# Mutations at the interface of a nanobody designed against ACYPI005005

Target, the ACYPI005005 protein from Eumetazoa: MCKMETETMTFTDMVHDRHKLKQPTKVLLTLSNVLLPKEKITSTPSMLDGLDFETEVDLRIVGCEWIQTAGILLKLPQVAMATGQVLFQRFYYTKSFVRHPMEITAMACTCLASKVEESPRRIRDVINVYHHIRQVLNQKIDYAIGT

Starting binder, a 126-residue nanobody: AVQLQASGGGFVQPGGSLRLSCAASGFILQYSTIGWFRQAPGKEREFVSAIQWGDGSTYYADSVKGRFTISRDNSKNTVYLQMNSLRAEDTATYYCARARLIRVYGKFTEEQVRVWGQGTQVTVSS

A model of the two together, with the target as the first chain:
């Protein structure tokens, strides 16, 4: 179980509800369902909290990039990285980026996906990897801004 | 309408201090990078400093490191630039700018700016 209690409970509920429904087709959740066109969304939970749509799109992309990078660093199988990205995208259809920080959610998704795909990683190792990713990005930002 | 309001410029002697303010309205800053650029007459606009609102990470051009401090006040949706030990070469119009979330491929350059504020003049002269 991931140690991000609030996000973890929300993720567990989301995953649990899907499995309880026993969706017969495994579904109809495609990449297009994950990244809805602007004209099909009247408002998202994040937009209702005052976040602009373009920033929300960027956060979804960055979060999925972080989950992929973290999975590579944790040596997770590709299926676990993909599962983590799907969990991340689905979380933010019902939750707001304003109320649920992107980095914390991404860490929880990585941890949960590793358990779901039977390649578990310790939460401390996941946290350490995400701190490393942030430090590397800060070093790149410092270099680019300094030029 | 999304707006950035810069203020706090003025005249100051070399070695003096000024504090610039950038108040934001019409959007939430949580995932924004807010920063300052400056432009002296006849020169291109250059980066000065930035802060990532969410985690508070700060960035400075080499020419201002150690002299300028950027900070934020969440309750007022305002970013501050404290400018100490001012020099004649700091004379410029200072612009507050909001950028997109800084990403792996991105630099914080004018191309990344989504919203510009009005300029505020800083003049450092004897």
């Amino acid at each position: 179980m991931c140690k991000m209690e609030t996000e973890t409970m929300t993720f567990t509920d989301m995953v649990h509800d899907r499995h309880k429904l026993k969706q017969p087709t495994k579904v109809l959740l495609t990449l297009s369902n994950v990244l809805l066109p602007k004209e099909k969304i009247t408002s998202t939970p994040s937009m209702l909290d005052g976040l602009d749509f373009e920033t929300e799109v960027d956060l979804r992309i960055v979060g999925c990039e972080w989950i992929q990078t973290a999975g590579i660093l944790l040596k997770l199988p590709q299926v676990a990285m993909a599962t983590g990205q799907v969990l991340f995208q689905r979380f933010y259809y019902t939750k707001s980026f304003v109320r649920h920080p992107m980095e914390i959610t991404a860490m929880a998704c990585t941890c949960l996906a590793s358990k779901v795909e039977e390649s578990p990683r310790r939460i401390r190792d996941v946290i350490n990897v995400y701190h490393h990713i942030r430090q590397v990005l800060n070093q790149k930002i410092d270099y680019a801004i300094g030029t | 309408a999304v707006q950035l309001q810069a203020s706090g410029g003025g005249f100051v002697q070399p070695g003096g201090s000024l504090r610039l303010s950038c108040a934001a309205s019409g959007f939430i800053l949580q995932y924004s990078t807010i920063g300052w650029f400056r432009q002296a007459p006849g020169k291109e606009r250059e980066f000065v400093s930035a802060i990532q609102w969410g985690d508070g990470s700060t960035y400075y051009a080499d020419s201002v490191k150690g002299r300028f401090t950027i900070s934020r006040d969440n309750s007022k949706n305002t970013v501050y630039l404290q400018m100490n030990s001012l020099r004649a070469e700091d004379t410029a119009t200072y612009y507050c700018a909001r950028a997109r979330l800084i990403r792996v491929y991105g630099k914080f350059t004018e191309e990344q700016v989504r919203v510009w504020g009005q300029g505020t003049q800083v003049t450092v002269s004897s």

The site on the target was largely helical. It combined acidic residues (Asp52, Asp58, Glu65), nonpolar surfaces (Leu59, Val62, Ile141, Ile145) and accessible backbone between Phe97 and Met102. The nanobody approached it mainly through its three binding loops, CDR1, CDR2 and CDR3.

All structures and outcomes here came from prediction rather than measurement. Numbering is sequential along each chain and follows no antibody scheme. Below, residues belong to the binder unless assigned to the target. Each mutant was built on and compared with the current lead, initially the starting binder.

## 1. Q30W+R98N+R100Y+K107W

What Q30W+R98N+R100Y+K107W did to predicted binding was weaken it, and the starting binder was kept. Arg98 and Arg100 had formed salt bridges with target Asp52 and Asp58, respectively, while Gln30 had met target Val98 and Lys107 target Ala144. The mutant could not be placed reliably. Lost charge pairing may have contributed, but no single mutation could be blamed.

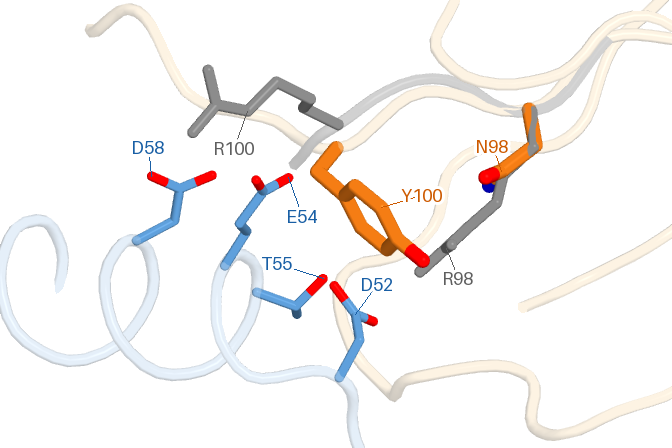
R100Y and R98N are overlaid on the earlier pose near target Asp52, Glu54, Thr55 and Asp58, with old side chains gray, new ones orange and target residues blue. These views use one predicted model apiece and draw its polar contacts as dashes; some don't hold up in repeat predictions, and the text doesn't count them.

## 2. I102K

The I102K change hurt modelled binding and was dropped. Ile102 in CDR3 had rested against target Ile141, whereas the lysine mutant had no dependable placement. A charged side chain was probably a poor substitute at this nonpolar contact.

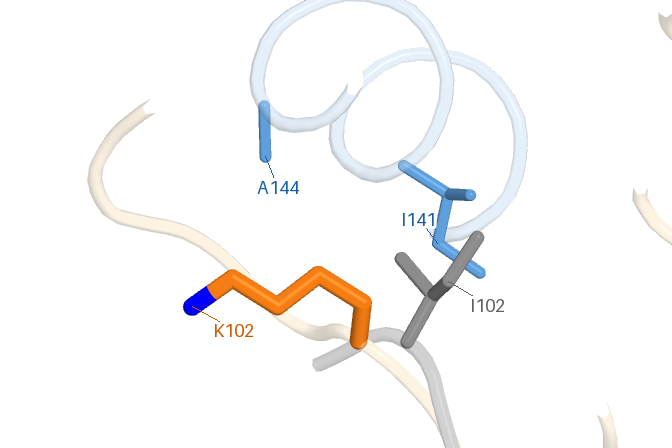
I102K is shown with target Ile141 and Ala144.

## 3. Q30W

There was reason to expect that Q30W made binding much weaker, so it was set aside. Gln30 in CDR1 had lain against target Val98 and hydrogen-bonded to its backbone. With tryptophan, the binding geometry became uncertain, suggesting that the bulky ring could not fit against this loop as the slender amide had.

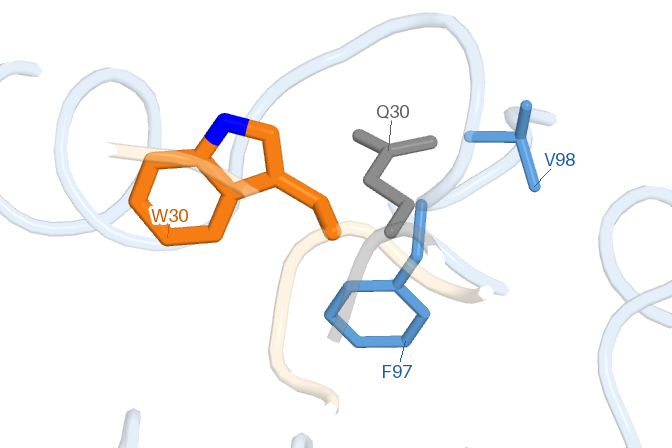
Q30W is overlaid on the earlier pose beside target Phe97 and Val98.

## 4. Y31G

For Y31G, the computed verdict was strongly destabilizing for binding, and the current lead stood. Tyr31 in CDR1 had nestled against target Leu59 and Phe97 and hydrogen-bonded to the backbone of target Phe97 and Met102. Glycine gave no well-defined complex, plausibly because it removed both ring and hydroxyl while loosening the loop.

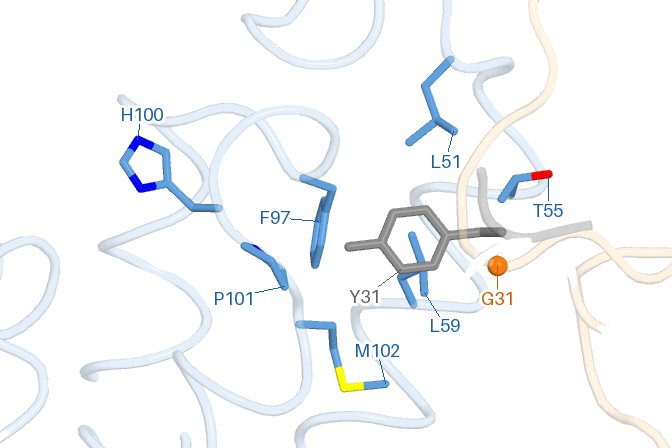
Y31G is overlaid on the earlier pose among target Leu51, Thr55, Leu59, Phe97, His100, Pro101 and Met102.

## 5. L101F+K107P

In short, L101F+K107P was predicted to bind better, and it became the current lead. In CDR3, Leu101 had contacted target Leu59 and Val62, whereas Phe101 lay against target Asp58. Pro107 met target Ile145, where Lys107 had met target Ala144.

Ile102 gained packing with target Leu59 and a hydrogen bond from its own backbone to target Asp58. Binder Asp55 formed a salt bridge with target Arg134, while Arg100 lost its bridge to target Asp58. The ring and the rigid proline may have reseated the loop, although their effects were not separated.

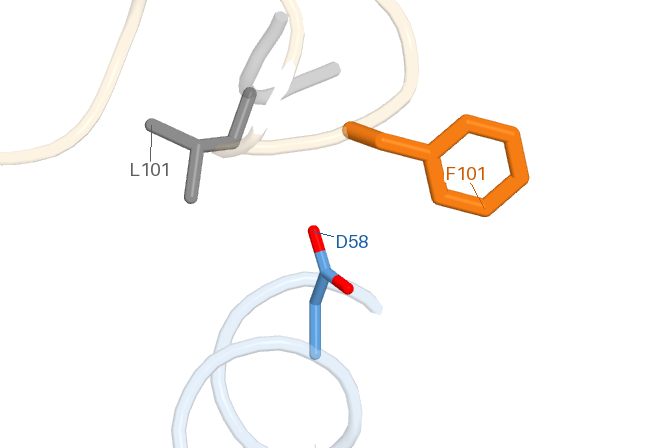
L101F is shown beside target Asp58, with the old binder overlaid on the new pose.

## 6. Y31K

What Y31K did to computed binding was weaken it sharply, and it was discarded. Tyrosine's contacts with target Leu59, Phe97 and Met102 gave way to an unresolved interface. Since a long side chain fared poorly, as glycine had, the position seemed to need something more specific than bulk.

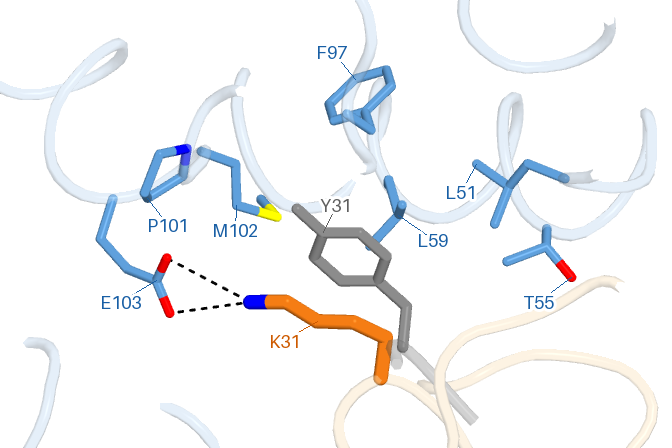
Y31K is shown among target Leu51, Thr55, Leu59, Phe97, Pro101, Met102 and Glu103.

## 7. R98L+R100K

The R98L+R100K change hurt predicted binding badly and was not kept. In CDR3, Arg98 had paired with target Asp52 and hydrogen-bonded to target Thr55, while Arg100 had no persistent partner in the current lead. The mutant lacked a reliable pose. Leucine can make neither polar interaction, so R98L was the likelier cause, though it was not tested alone.

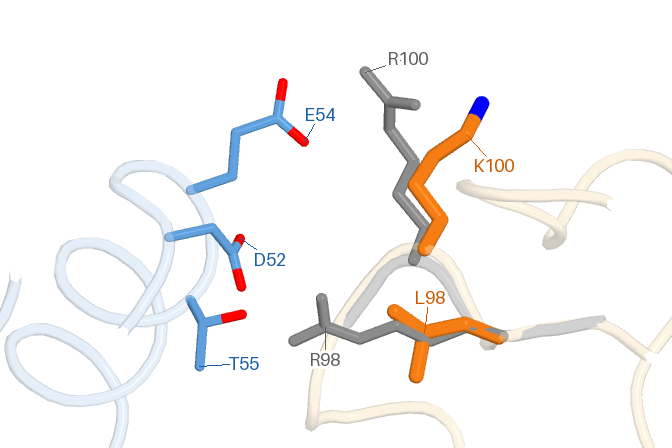
R98L and R100K are overlaid on the earlier pose near target Asp52, Glu54 and Thr55.

## 8. R98L+Y105I

There was reason to expect much weaker binding from R98L+Y105I, leaving the current lead unchanged. The arginine facing target Asp52 and Thr55 was again removed, along with the CDR3 tyrosine that had leaned on target Ile141. No trustworthy arrangement emerged. This added to the suspicion on R98L without clearing Y105I.

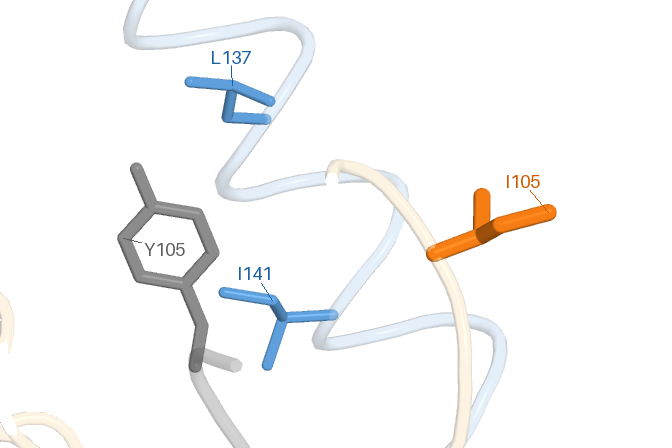
Y105I is overlaid on the earlier pose beside target Leu137 and Ile141.

## 9. R103T

For R103T, the modelled verdict was roughly neutral for binding, and it was not adopted. Arg103 in CDR3 had formed a salt bridge with target Asp58, whereas Thr103 sat against target Val62 and Leu137. Arg114 picked up a bridge to target Asp58, and Ile102 lost its backbone hydrogen bond to that residue. New packing and a substitute charge partner may have offset the losses.

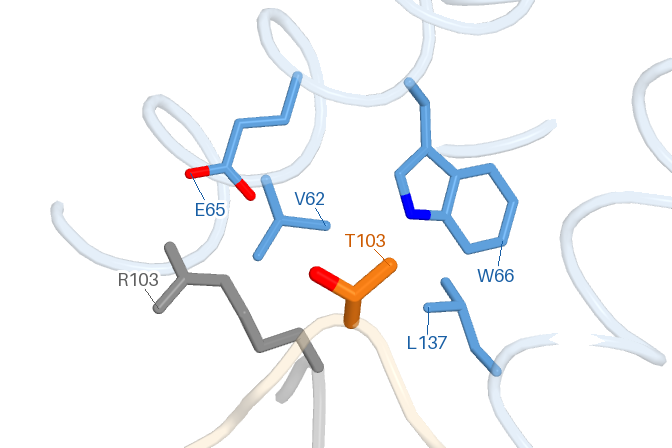
R103T is shown with target Val62, Glu65, Trp66 and Leu137, with the old binder overlaid on the new pose.

## 10. G26S+Y105S

In brief, G26S+Y105S was predicted to bind far worse and was dropped. Gly26 in CDR1 had only grazed target Gly50, and Tyr105 had contacted target Ile141. Neither serine could be located with confidence. Loss of the ring, shared with mutant 8, was one possible cause, and loss of glycine's backbone freedom was another.

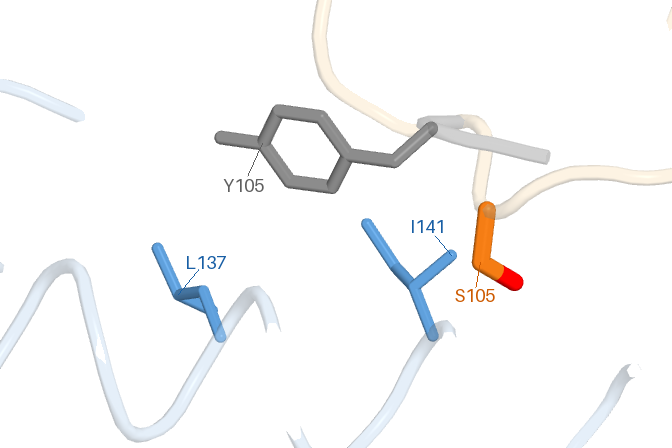
Y105S is overlaid on the earlier pose beside target Leu137 and Ile141.

## 11. Y59W+R114K

What Y59W+R114K did to predicted binding was leave it about as it was, so the current lead stayed. In CDR2, Trp59 kept tyrosine's packing with target Ile141 and Ile145 and added contact and a hydrogen bond with target Asp142.

In CDR3, Arg114 had bridged to target Asp52 and Glu54 and hydrogen-bonded to target Thr55, but lysine retained only the bridge to target Glu54. The backbone hydrogen bond between Ile28 and target Gly50 also disappeared. Gains and losses may have cancelled, or each may have mattered little.

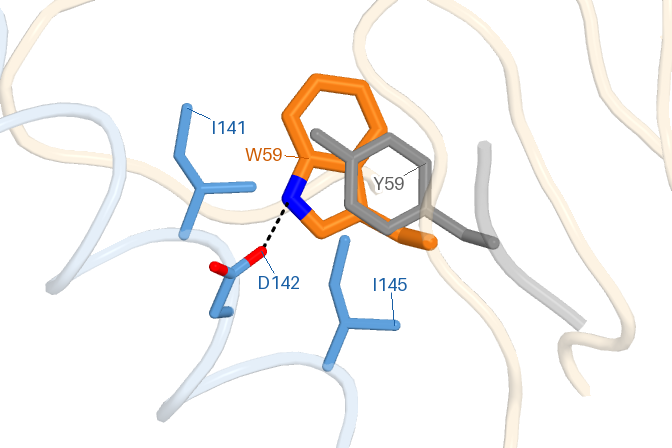
Y59W is shown with target Ile141, Asp142 and Ile145.

## 12. R114H

The R114H change was about neutral for computed binding and was not carried forward. Histidine gave up arginine's network with target Asp52, Glu54 and Thr55, merely brushing the glutamate. The binder shifted, and Phe101 and Ile102 lost their packing and backbone hydrogen bond, respectively, with target Asp58. Arg100 apparently compensated, settling against target Glu54 and Thr55 and pairing with target Asp58.

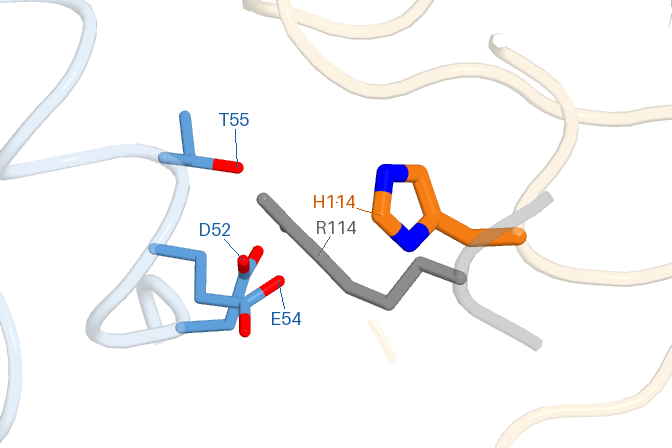
R114H is shown with target Asp52, Glu54 and Thr55.

## 13. Q30R+R100K+F101L+Q112N

There was reason to expect that Q30R+R100K+F101L+Q112N weakened binding, and it was set aside. Arg30 hydrogen-bonded to the backbone of target Val98, which Gln30 had only skimmed in the current lead. Leu101 made slighter contact with target Asp58 than phenylalanine had, Lys100 just reached that aspartate, and position 112 remained unengaged.

The binder moved, with Ile28 gaining contact with target Leu51 but losing its backbone bond to target Gly50. Asp55 also lost its bridge to target Arg134, and Tyr105 its packing with target Ile141. These indirect losses may have outweighed the gains.

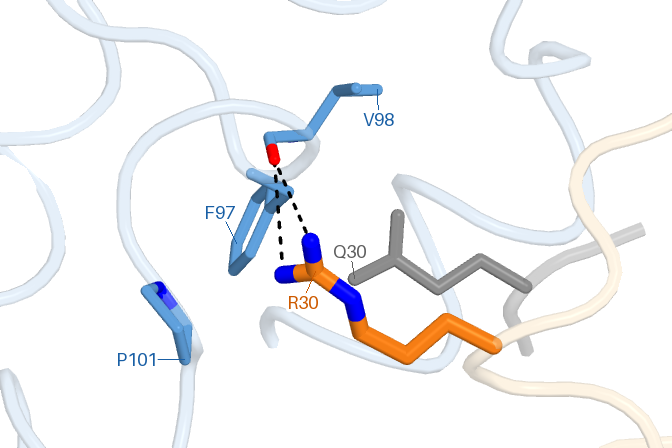
Q30R is shown with target Phe97, Val98 and Pro101.

## 14. G26I+F27V

For G26I+F27V, the predicted verdict was strongly destabilizing for binding, and the current lead remained. Both original residues had made only glancing contact with target Gly50, yet the mutant could not be positioned reliably. The contacts did not explain so large an effect, though CDR1 may have changed shape.

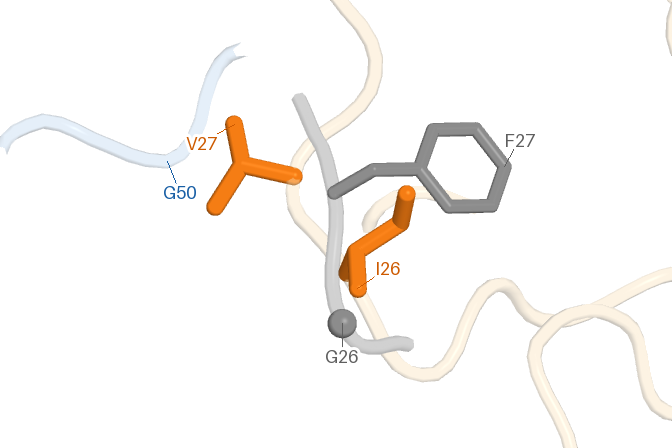
F27V and G26I are overlaid on the earlier pose beside target Gly50.

## 15. Y31L+F101Y

In short, Y31L+F101Y was expected to bind far worse and was discarded. Tyr31 had engaged target Leu59, Phe97 and Met102, and Phe101 target Asp58, but the mutant's contacts were indeterminate. Leucine lacks tyrosine's flat ring and hydroxyl, so the result agreed with the other replacements at position 31. A contribution from F101Y remained possible.

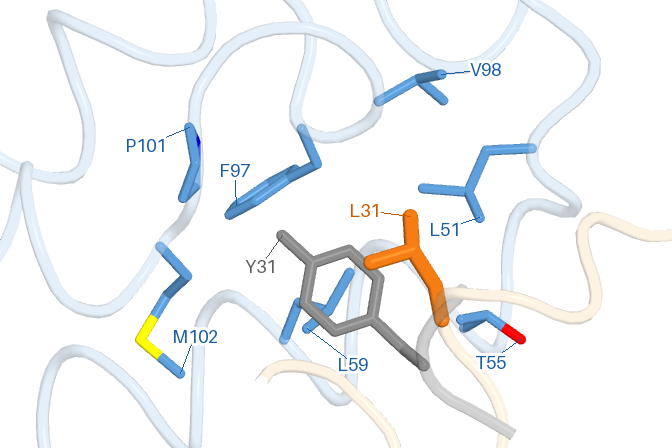
Y31L is shown among target Leu51, Thr55, Leu59, Phe97, Val98, Pro101 and Met102.

## 16. L29F+W53Y+F101N+F108L

What L29F+W53Y+F101N+F108L did to modelled binding was strengthen it, making this mutant the current lead. Asn101 kept contact with target Asp58 and added a hydrogen bond, which an amide can offer a carboxylate and a phenyl ring cannot. In CDR2, Tyr53 lightly touched target Val62, Met102 and Glu103, where tryptophan had lacked a consistent partner. Positions 29 and 108 had no lasting target contact before or after.

Ile28 exchanged its backbone bond to target Gly50 for packing with target Leu51, and Tyr105 left target Ile141. The new hydrogen bond offered one explanation, but no mutation was isolated.

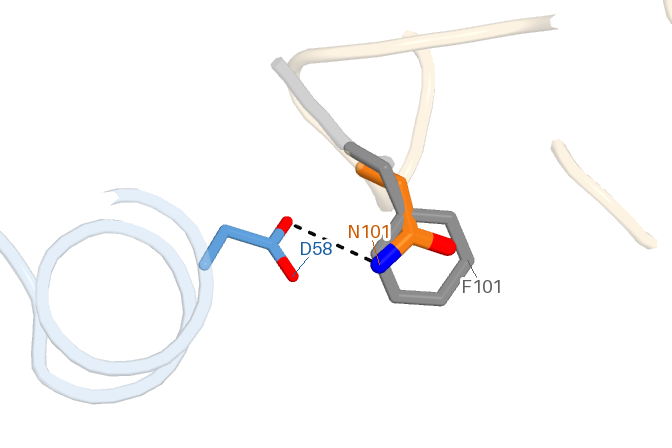
F101N is shown beside target Asp58.

## 17. Y53W

The Y53W change greatly helped predicted binding and gave the new current lead. In place of tyrosine's faint contacts, the restored Trp53 hydrogen-bonded through its backbone to target Arg134. The pose shifted, so that Asp55 lay against target Arg134, Arg103 paired with target Asp58, and Tyr105 met target Leu137.

Arg98 lost its hydrogen bond to target Thr55, and Asn101 lost its contacts with target Asp58, so these appeared dispensable in the new pose. Because the bond from Trp53 involved its backbone, the larger ring probably acted indirectly, by changing how the loops were seated.

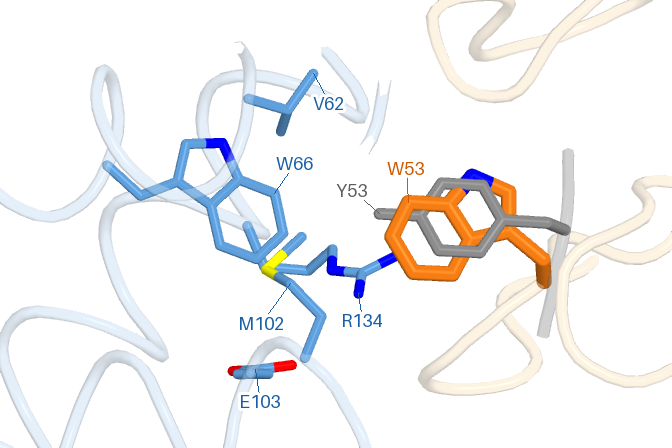
Y53W is shown with target Val62, Trp66, Met102, Glu103 and Arg134.

## Final design

Mutant 17 was the best overall and was predicted to bind far better than the start. It carried L29F+L101N+K107P+F108L, and its interface was modelled with confidence.

Final sequence: AVQLQASGGGFVQPGGSLRLSCAASGFIFQYSTIGWFRQAPGKEREFVSAIQWGDGSTYYADSVKGRFTISRDNSKNTVYLQMNSLRAEDTATYYCARARNIRVYGPLTEEQVRVWGQGTQVTVSS

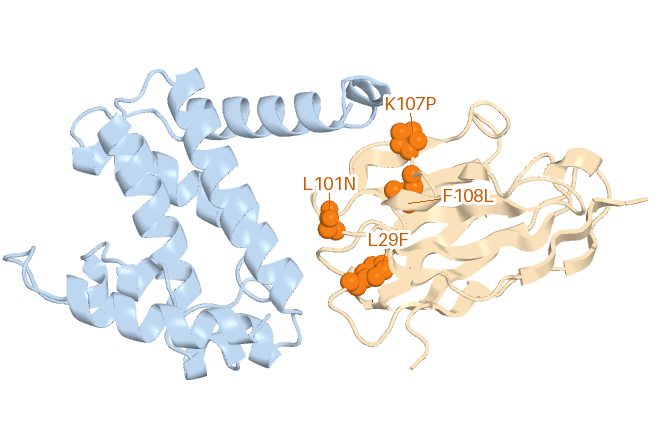
The whole final complex is shown with the target pale blue, the binder pale orange and the side chains that differ from the start as orange spheres.

## What the target wants from a binder

The predictions most clearly favored tyrosine at binder position 31, offering a ring to target Leu59 and Phe97 and a hydroxyl to the nearby backbone. They preferred nonpolar isoleucine to lysine at 102, which ended against target Asp58, Leu59 and Val62. In the final background, they favored tryptophan over tyrosine at 53, with acidic Asp55 facing target Arg134 and polar Ser57 and Tyr59 hydrogen-bonding to target Asn138.

The favored designs also presented CDR3 arginines to the target's acidic residues, although Arg103 and Arg114 were individually replaceable, apparently because another arginine could step in. Keeping Arg98, aromatic Tyr105 and the Gly26–Phe27 pair was supported only by combined mutations, as were the mutations retained in the final design.

The predictions argued against replacing Tyr31, placing tryptophan at 30 or lysine at 102, and removing several CDR3 arginines at once.